The target was a DUF6894 family protein from Methylobacterium.

Target sequence: MPRFFFDTFDGLVVFDDEGTDLPDRAAARRHAHRALSDMMQSAPDRGSSVQFRADVRDAQNRRIMTATISFAIDETD

Starting antibody Fv, numbered sequentially along each chain: VH: QVQLQQSGPELVRPGVSVKISCKGSGYTFTDYWIHWVKQSHAESLEWIGVIRPRYGYTNYNQKFKDKATMTVDISSSTAYLELARLTSEDSAIYYCARGTIGLYGFRYWGQGTLVTVSS VL: DIVMTQTPKFLLVSAGDKVTITCKASQSIDKYLTWYQQKPGQSPKLLIYYASVRAAGVPDRFTGSGYGTDFTFTISTVQAEDLAVYFCQQDDSLPATFGGGTKVEIK

Computed backbone of the complex, before any changes:
Amino acid sequence: MPRFFFDTFDGLVVFDDEGTDLPDRAAARRHAHRALSDMMQSAPDRGSSVQFRADVRDAQNRRIMTATISFAIDETD
Amino acid sequence: QVQLQQSGPELVRPGVSVKISCKGSGYTFTDYWIHWVKQSHAESLEWIGVIRPRYGYTNYNQKFKDKATMTVDISSSTAYLELARLTSEDSAIYYCARGTIGLYGFRYWGQGTLVTVSS
Amino acid sequence: DIVMTQTPKFLLVSAGDKVTITCKASQSIDKYLTWYQQKPGQSPKLLIYYASVRAAGVPDRFTGSGYGTDFTFTISTVQAEDLAVYFCQQDDSLPATFGGGTKVEIK
Repeated sequence: MPRFFFDTFDGLVVFDDEGTDLPDRAAARRHAHRALSDMMQSAPDRGSSVQFRADVRDAQNRRIMTATISFAIDETD
Repeated sequence: QVQLQQSGPELVRPGVSVKISCKGSGYTFTDYWIHWVKQSHAESLEWIGVIRPRYGYTNYNQKFKDKATMTVDISSSTAYLELARLTSEDSAIYYCARGTIGLYGFRYWGQGTLVTVSS
Repeated sequence: DIVMTQTPKFLLVSAGDKVTITCKASQSIDKYLTWYQQKPGQSPKLLIYYASVRAAGVPDRFTGSGYGTDFTFTISTVQAEDLAVYFCQQDDSLPATFGGGTKVEIK
């Protein structure tokens, strides 16, 4: 079972030293997406713009994907 | 090694409040969310809520919104659950628990705190 | 709230028997289902997450499967030490919700 590590950024970096065993890269992608969604939902009032990021590393410490979620509101008229 | 150490058992009368503690060690306390779970009997587990220690953000199960208050003290790496206006229905074992990033499944559990409400 | 219906409520089996426990979710939870074991006097122990991934140190006799709404937990050859209450938990959405538990006893 491959192991993946999810480093997250919501203003401060959290390095994942524990990792999560998941069946494949598709499951890792879905896990990263969920982590970003949770970060967005828990801090919805962070002003007019916000960006969260998740970097996925494999067991060889190689970054295999980076996921980003962004939200911005421009108040016009 | 990750450990969640809870405060000891409480025997209280109806109408008072109780505050349960959960001290996290073996990891960076502010990086992980702390969940609280109630076990009323051997086959009844209920999720109370979650607190994000870094920012103090909370999400409560609506059933417990008027009963429970979750707080943290970052300097002592300790989460708290306060239960208000206790009745016999609040008698239970209360657990703190911690998952991994992005999962709500709980890999680490405190040992539980027994709260007994008796007249 | 997502309702988790867990069956059966009770099993009395012999050592070496196969145990099968099911959980049904009131709506799709994809693969976000966790199985716990709680031995008498202990905290719950996570056995399986993401429907089928065994946690580290969990013996091969414990398996999970399913997706969507229908999930199965199996102990292939039950041992005396497997006497416990078993719970499923959906971790798809908040509030997290648990099945009603299955008490497994070994005769």

Every structure and every judgment of binding here came from prediction, with nothing measured.

The first mutant was heavy Y57D/R98P/L103I. Heavy Y57 had rested against target S42 and A43, heavy R98 had formed a salt bridge with target E18, and heavy L103 had touched target H31. Predicted affinity fell sharply. No reliable binding pose emerged, so the loss of packing, the loss of charge and a proline at the base of CDR-H3 were all possible causes.

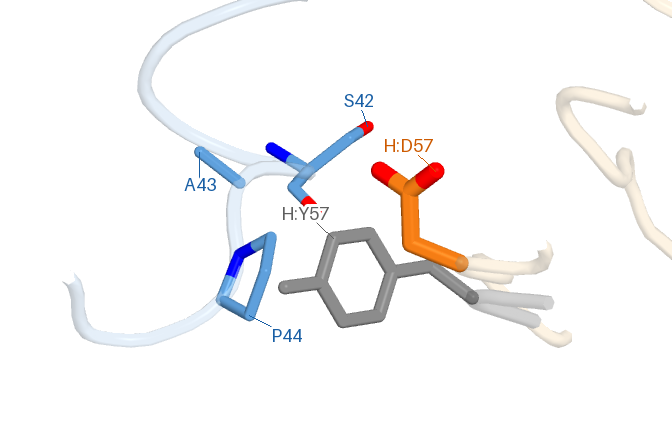
Heavy Y57D beside target S42, A43 and P44, with the old side chain in gray, the new one in orange and target residues in blue. Each close-up shows one of several predicted models, with close polar atoms joined by dashes; only those that persist from model to model count as bonds in the text.

Heavy R52P with light Y49L replaced an arginine that paired with target D10 and hydrogen-bonded to S42, and a framework tyrosine that lay against target T20 and D21, bonding to the D21 backbone. This mutant ranked far worse than the starting design and could not be placed with confidence. Neither new side chain could supply those polar interactions, which may explain the drop.

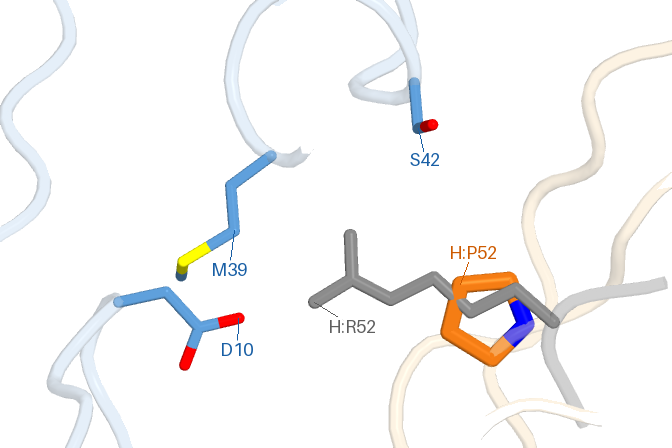
Heavy R52P near target D10, M39 and S42.

Next came heavy D31S with light Y50E/D92P. Heavy D31 had touched target V14, light Y50 had covered target P23 and A27 while bonding to R30, and the light D92 backbone had bonded to target R34. Predicted affinity fell far below that of the start. The pose was uncertain, though trading a ring for a carboxylate or constraining CDR-L3 with proline could each have contributed.

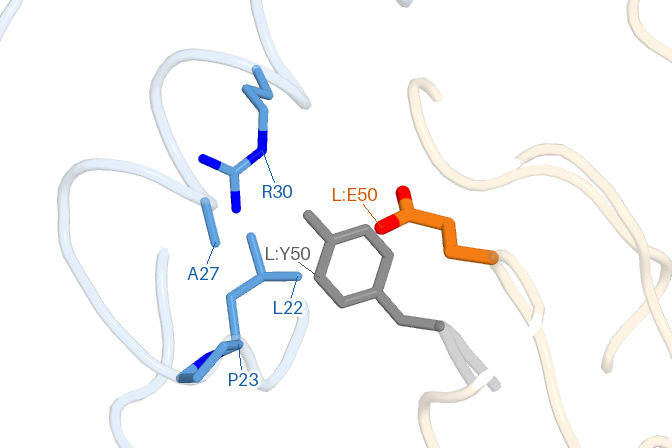
Light Y50E among target L22, P23, A27 and R30.

Heavy L103Y with light Y49F enlarged the residue against target H31 and removed the hydroxyl from the tyrosine bonded to the target D21 backbone. The pair ranked far worse than the start. Without a dependable model of the complex, crowding could not be distinguished from a missing hydrogen bond.

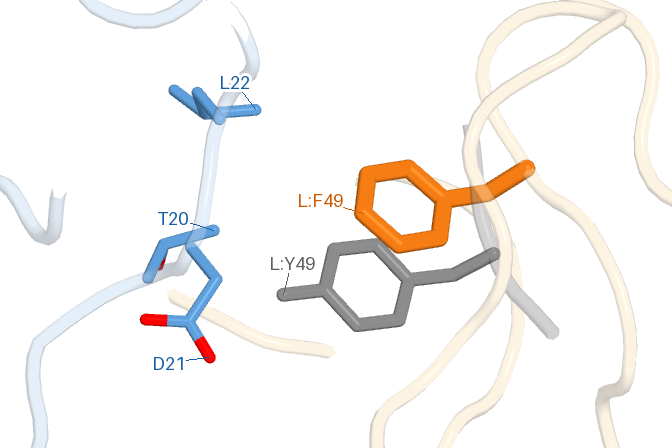
Light Y49F beside target T20, D21 and L22.

Heavy W33F was combined with light Y49F/Y50G/D91V. Heavy W33 had leaned on target D38 and S42, the light tyrosines had met target T20, D21, P23, A27 and R30, and the light D91 backbone had bonded to target R34. Predicted affinity fell steeply against the start, leaving no trustworthy pose. Removing so much aromatic surface at once was a plausible cause.

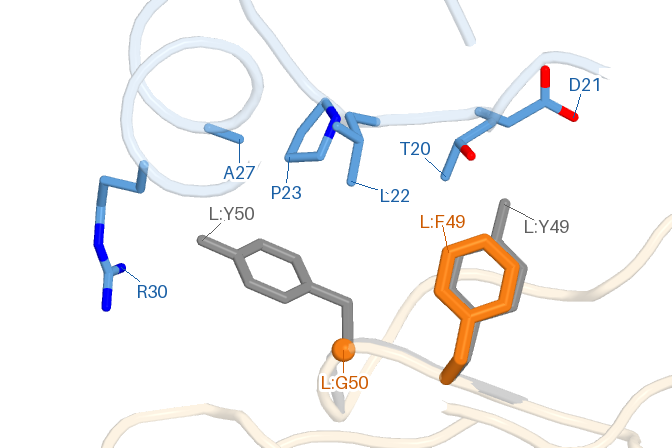
Light Y49F/Y50G laid onto the earlier design's pose, with target T20, D21, P23, A27 and R30.

Heavy R52S/Y57E with light D30L/Y49F altered the heavy chain's contacts with target D10, S42 and A43, the light D30 salt bridge to target R30, and the light Y49 contacts with target T20 and D21. It ranked far worse, and the starting Fv remained the best design so far. The binding geometry was unresolved, but giving up charge pairs on both chains was probably costly.

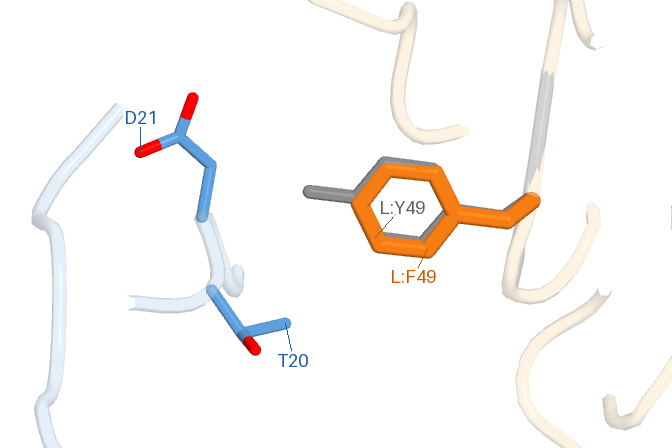
Light Y49F superimposed on the earlier design's pose, next to target T20 and D21.

Heavy T100G with light Y32W changed a CDR-H3 threonine that only grazed target E18 and T20, and a CDR-L1 tyrosine lying against target R34. Predicted affinity rose, and both substitutions were carried forward. Heavy G100 made no consistent contact, whereas light W32 spread across target R30, H31 and R34. Heavy Y32 picked up target E18 and heavy W33 and R52 reached target M39, although heavy Y55 lost its bond to target R46. The broader indole plausibly suited this helical face, since arginine and histidine stack well on aromatic rings, but the glycine may also have helped the loop settle.

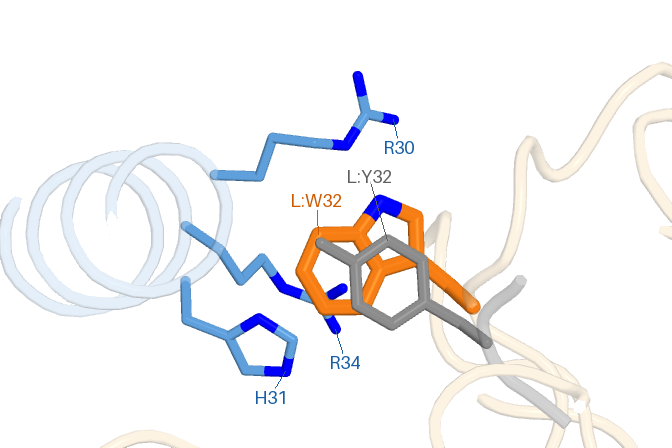
Light Y32W against target R30, H31 and R34.

On that background, heavy L103E with light Y49F replaced a leucine now touching target T20 and H31, along with the tyrosine at target T20 and D21. The mutant ranked worse than the best design so far. Heavy E103 only brushed target H31 and R34, and light F49 kept target T20 but lost D21, including the backbone hydrogen bond. The recent gains at target E18 and M39 also disappeared, while heavy Y55 recovered target R46. Putting a negative charge near this basic patch apparently did not offset the losses.

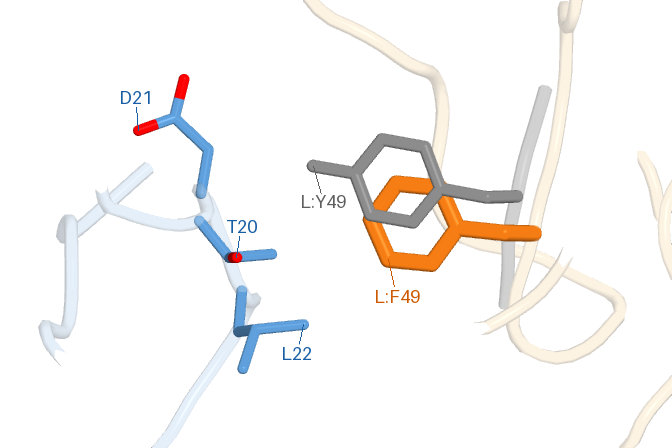
Light Y49F with target T20, D21 and L22.

Heavy R52K/G102A was then paired with light D92Y. Heavy R52 had engaged target D10, S42 and the M39 backbone, while heavy G102 had only skimmed target A35 and D38, as light D92 had target R34. This mutant ranked better and became the best design so far. Heavy A102 sat against target F6 and bonded through its backbone to T20. Heavy K52 and light Y92 made only marginal contact, while heavy Y55 gained target P44 and a bond to R46. A methyl group meeting a phenyl ring offered an attractive explanation, though the alanine was not tested alone.

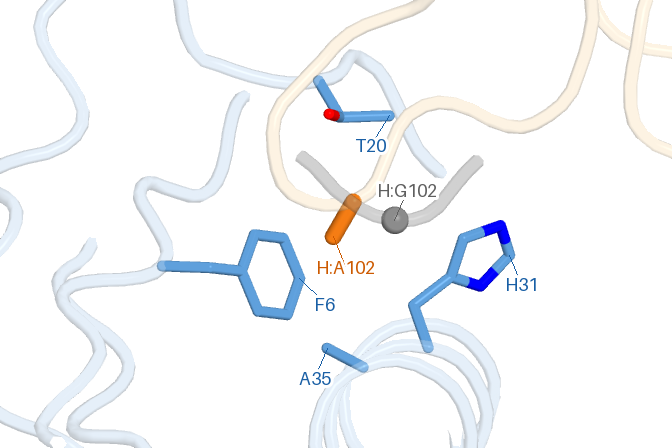
Heavy G102A near target F6, T20, H31 and A35, with the old binder laid onto the new pose.

Heavy D31V/I101K/A102L changed residues that had touched, respectively, target V14, F6 and D16, and F6 and T20. Predicted affinity fell. Heavy V31 still met target V14, but heavy K101 moved to target T8, and heavy L102 touched target F6 and H31 without the backbone bond to T20. A charged side chain and a bulkier neighbor may have unseated the tip of CDR-H3.

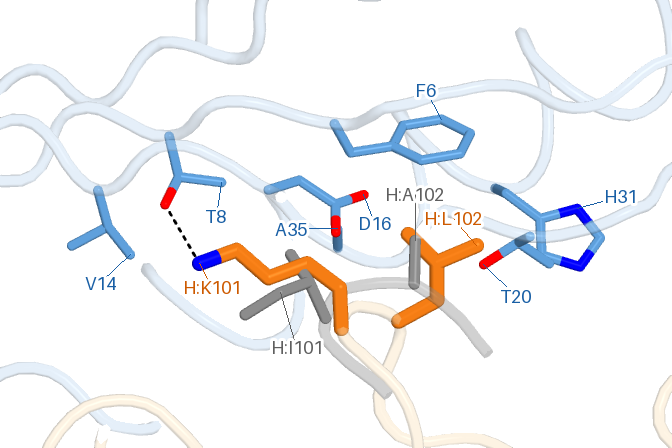
Heavy I101K/A102L among target F6, T8, D16, T20 and H31.

In heavy Y32K/A102Y, the original tyrosine had both packed against and hydrogen-bonded to target E18, and the alanine had met target F6 and T20. The result ranked far worse than the best design so far. Heavy K32 scarcely reached target E18 despite its complementary charge. Heavy Y102 spanned target F6, T8 and A35, but its backbone bond to T20 was gone, as was the bond from heavy Y104 to target A35. The added bulk seemed to come at the expense of hydrogen bonding.

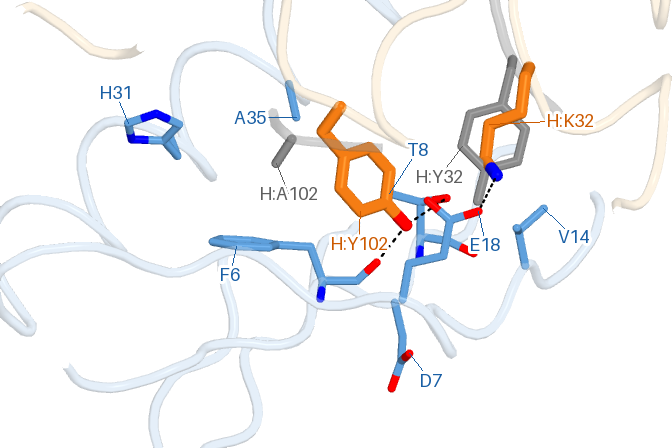
Heavy Y32K/A102Y with target F6, T8, E18 and A35.

Heavy R54L/G100F/I101M/L103F followed. Heavy R54 had paired with target D10 and touched L12; in CDR-H3, the glycine had grazed target E18, the isoleucine had covered F6 and D16, and the leucine had met T20. A large fall in predicted affinity resulted. Heavy L54 retained only target L12, heavy F100 made little contact, and heavy M101 made none that persisted. Heavy F103 shifted to target H31, R34 and A35, and heavy A102 left target F6. Losing the salt bridge and the hold on target F6 probably outweighed the new helix contacts.

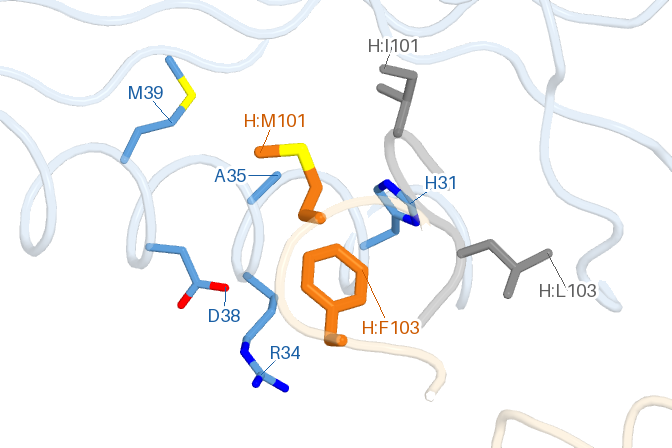
Heavy I101M/L103F near target H31, R34, A35 and D38, with the old binder superimposed on the new pose.

Heavy G100E/Y104H came with light V53L/D91Q. Heavy G100 had lain near target E18, and heavy Y104 had rested on target H31 and R34 while bonding to D38 and the A35 backbone. Light V53 had touched target M1 and D21, and light D91 had held target R34 by both backbone and salt bridge. This combination ranked far worse. Heavy E100 sat close to the like-charged target E18, heavy H104 lost target H31 and A35, and light Q91 kept only the backbone bond. Light L53 traded target D21 for L22 and P23, and the light D30 salt bridge to target R30 broke. Poorer charge matching was a likely contributor.

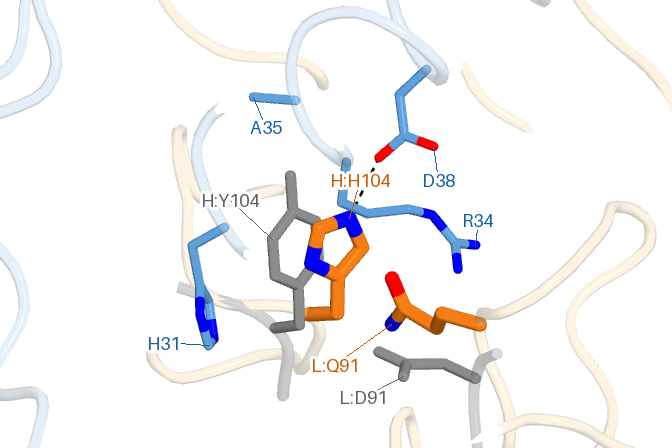
Heavy Y104H and light D91Q beside target H31, R34, A35 and D38.

Heavy Y57H/A102L replaced the tyrosine against target Q41 and S42 and the alanine at target F6 and T20. Predicted affinity fell a long way. Heavy H57 moved to target P44, while heavy Y55 lost target P44 and R46. Heavy L102 reached target F6, H31 and A35 but again lacked the T20 bond, and heavy I101 came off target F6. Each new side chain may have displaced a useful neighbor.

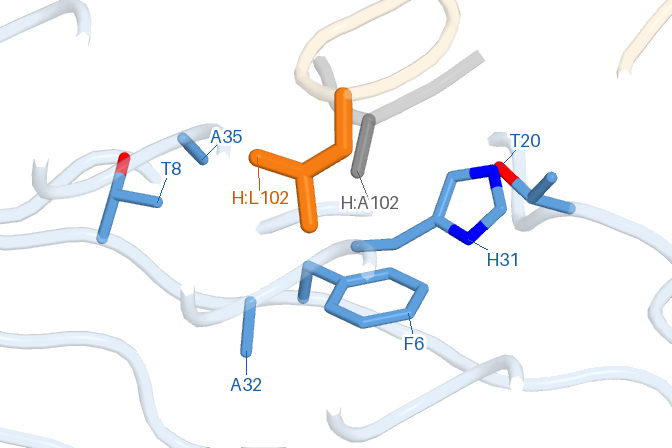
Heavy A102L among target F6, T20, H31 and A35.

Heavy G100T/Y104W restored the starting threonine near target E18 and enlarged the ring that had engaged target H31, R34, A35 and D38. Against the best design so far, it ranked worse. Heavy T100 gained a hydrogen bond to target T20, but heavy L103 lost its contact there, and heavy W104 held only target D38. Tryptophan probably fitted this part of the helix less well than tyrosine, although the threonine could have shared the cost.

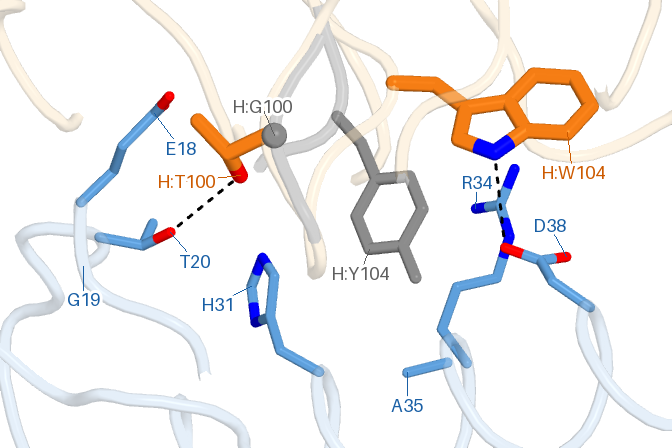
Heavy G100T/Y104W with target E18, T20, H31, R34, A35 and D38.

Heavy Y32F/L103S/Y108I was joined by light L94Y. Heavy Y32 had packed against and bonded to target E18, heavy L103 had touched target T20, heavy Y108 had just brushed target E18, and light L94 had made no lasting contact. Predicted affinity rose, and all of these substitutions were kept. Heavy S103 added a hydrogen bond to its contact with target T20, heavy F32 stayed against target E18 without one, and heavy I101 extended to target V14. Neither heavy I108 nor light Y94 engaged the target consistently. The serine's polar match with threonine was the most visible explanation, but indirect effects of the others could not be excluded.

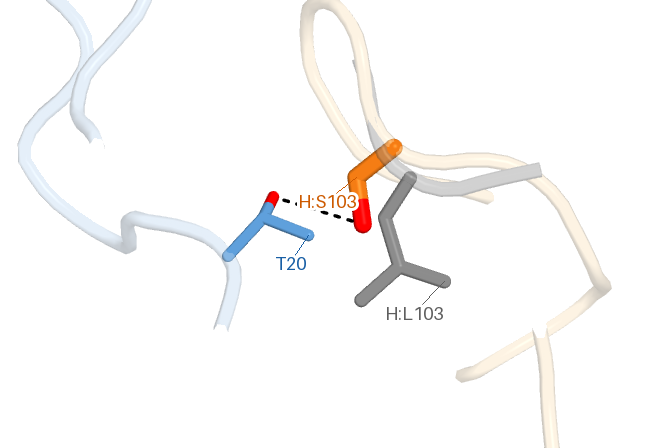
Heavy L103S next to target T20.

Heavy D31R/R98K with light Y49F changed the aspartate on target V14, the arginine paired with target E18, and the tyrosine at target T20 and D21. It ranked far worse than the best design so far. Heavy R31 kept target V14 and added a salt bridge to D17 and a bond to the F15 backbone. However, heavy K98 hardly reached target E18, heavy F32 lost it, and light F49 let go of target D21. The established contacts at target E18 and D21 seemed to matter more than the new ones.

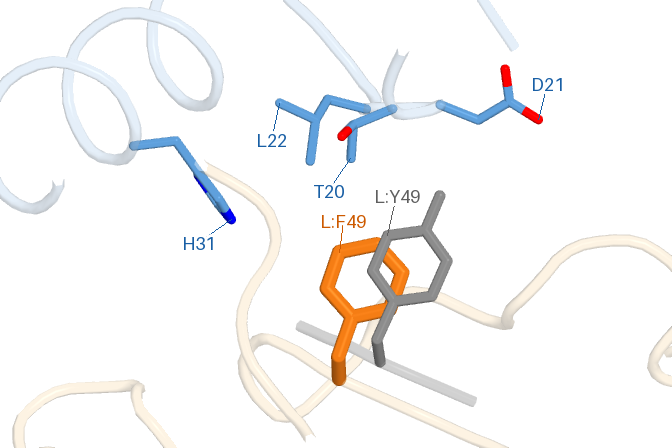
Light Y49F near target T20, D21, L22 and H31.

The best design overall carried heavy Y32F/R52K/T100G/G102A/L103S/Y108I and light Y32W/D92Y/L94Y. It ranked far better than the start, and its interface was predicted with confidence.

Final sequence: VH: QVQLQQSGPELVRPGVSVKISCKGSGYTFTDFWIHWVKQSHAESLEWIGVIKPRYGYTNYNQKFKDKATMTVDISSSTAYLELARLTSEDSAIYYCARGGIASYGFRIWGQGTLVTVSS VL: DIVMTQTPKFLLVSAGDKVTITCKASQSIDKWLTWYQQKPGQSPKLLIYYASVRAAGVPDRFTGSGYGTDFTFTISTVQAEDLAVYFCQQDYSYPATFGGGTKVEIK

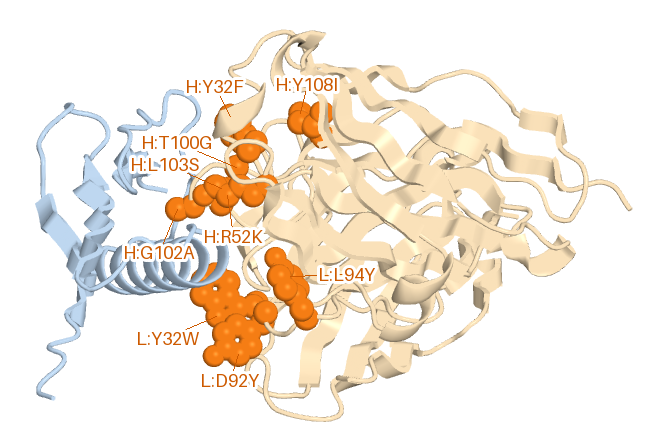
The whole final complex, with the target in pale blue, the binder in pale orange and side chains that differ from the start as orange spheres.

The predictions favored aromatic side chains along the target's helix: light W32 across target R30, H31 and R34, light Y50 at target A27, R30 and H31, heavy Y104 bonding to target A35 and D38, and heavy W33 and Y57 around target S42. They also favored a compact CDR-H3, with glycine at heavy 100, hydrophobic heavy I101 and small heavy A102 against target F6, and a small polar residue at heavy 103 for target T20. Complementary charges surrounded these contacts in the final model, where heavy K52 and R54 paired with target D10, heavy R98 with target E18, and light D91 with target R34.

The same predictions argued against leucine or tyrosine at heavy 102, an acidic residue beside target E18, and exchanging heavy Y104 for another ring. They also supported keeping light Y49 and its bond to the target D21 backbone, since every mutant that replaced it ranked worse. Because substitutions always came in groups, each of these preferences remained an inference, but the recurring pattern was that extra contact seldom made up for disturbing well-placed hydrogen bonds and salt bridges.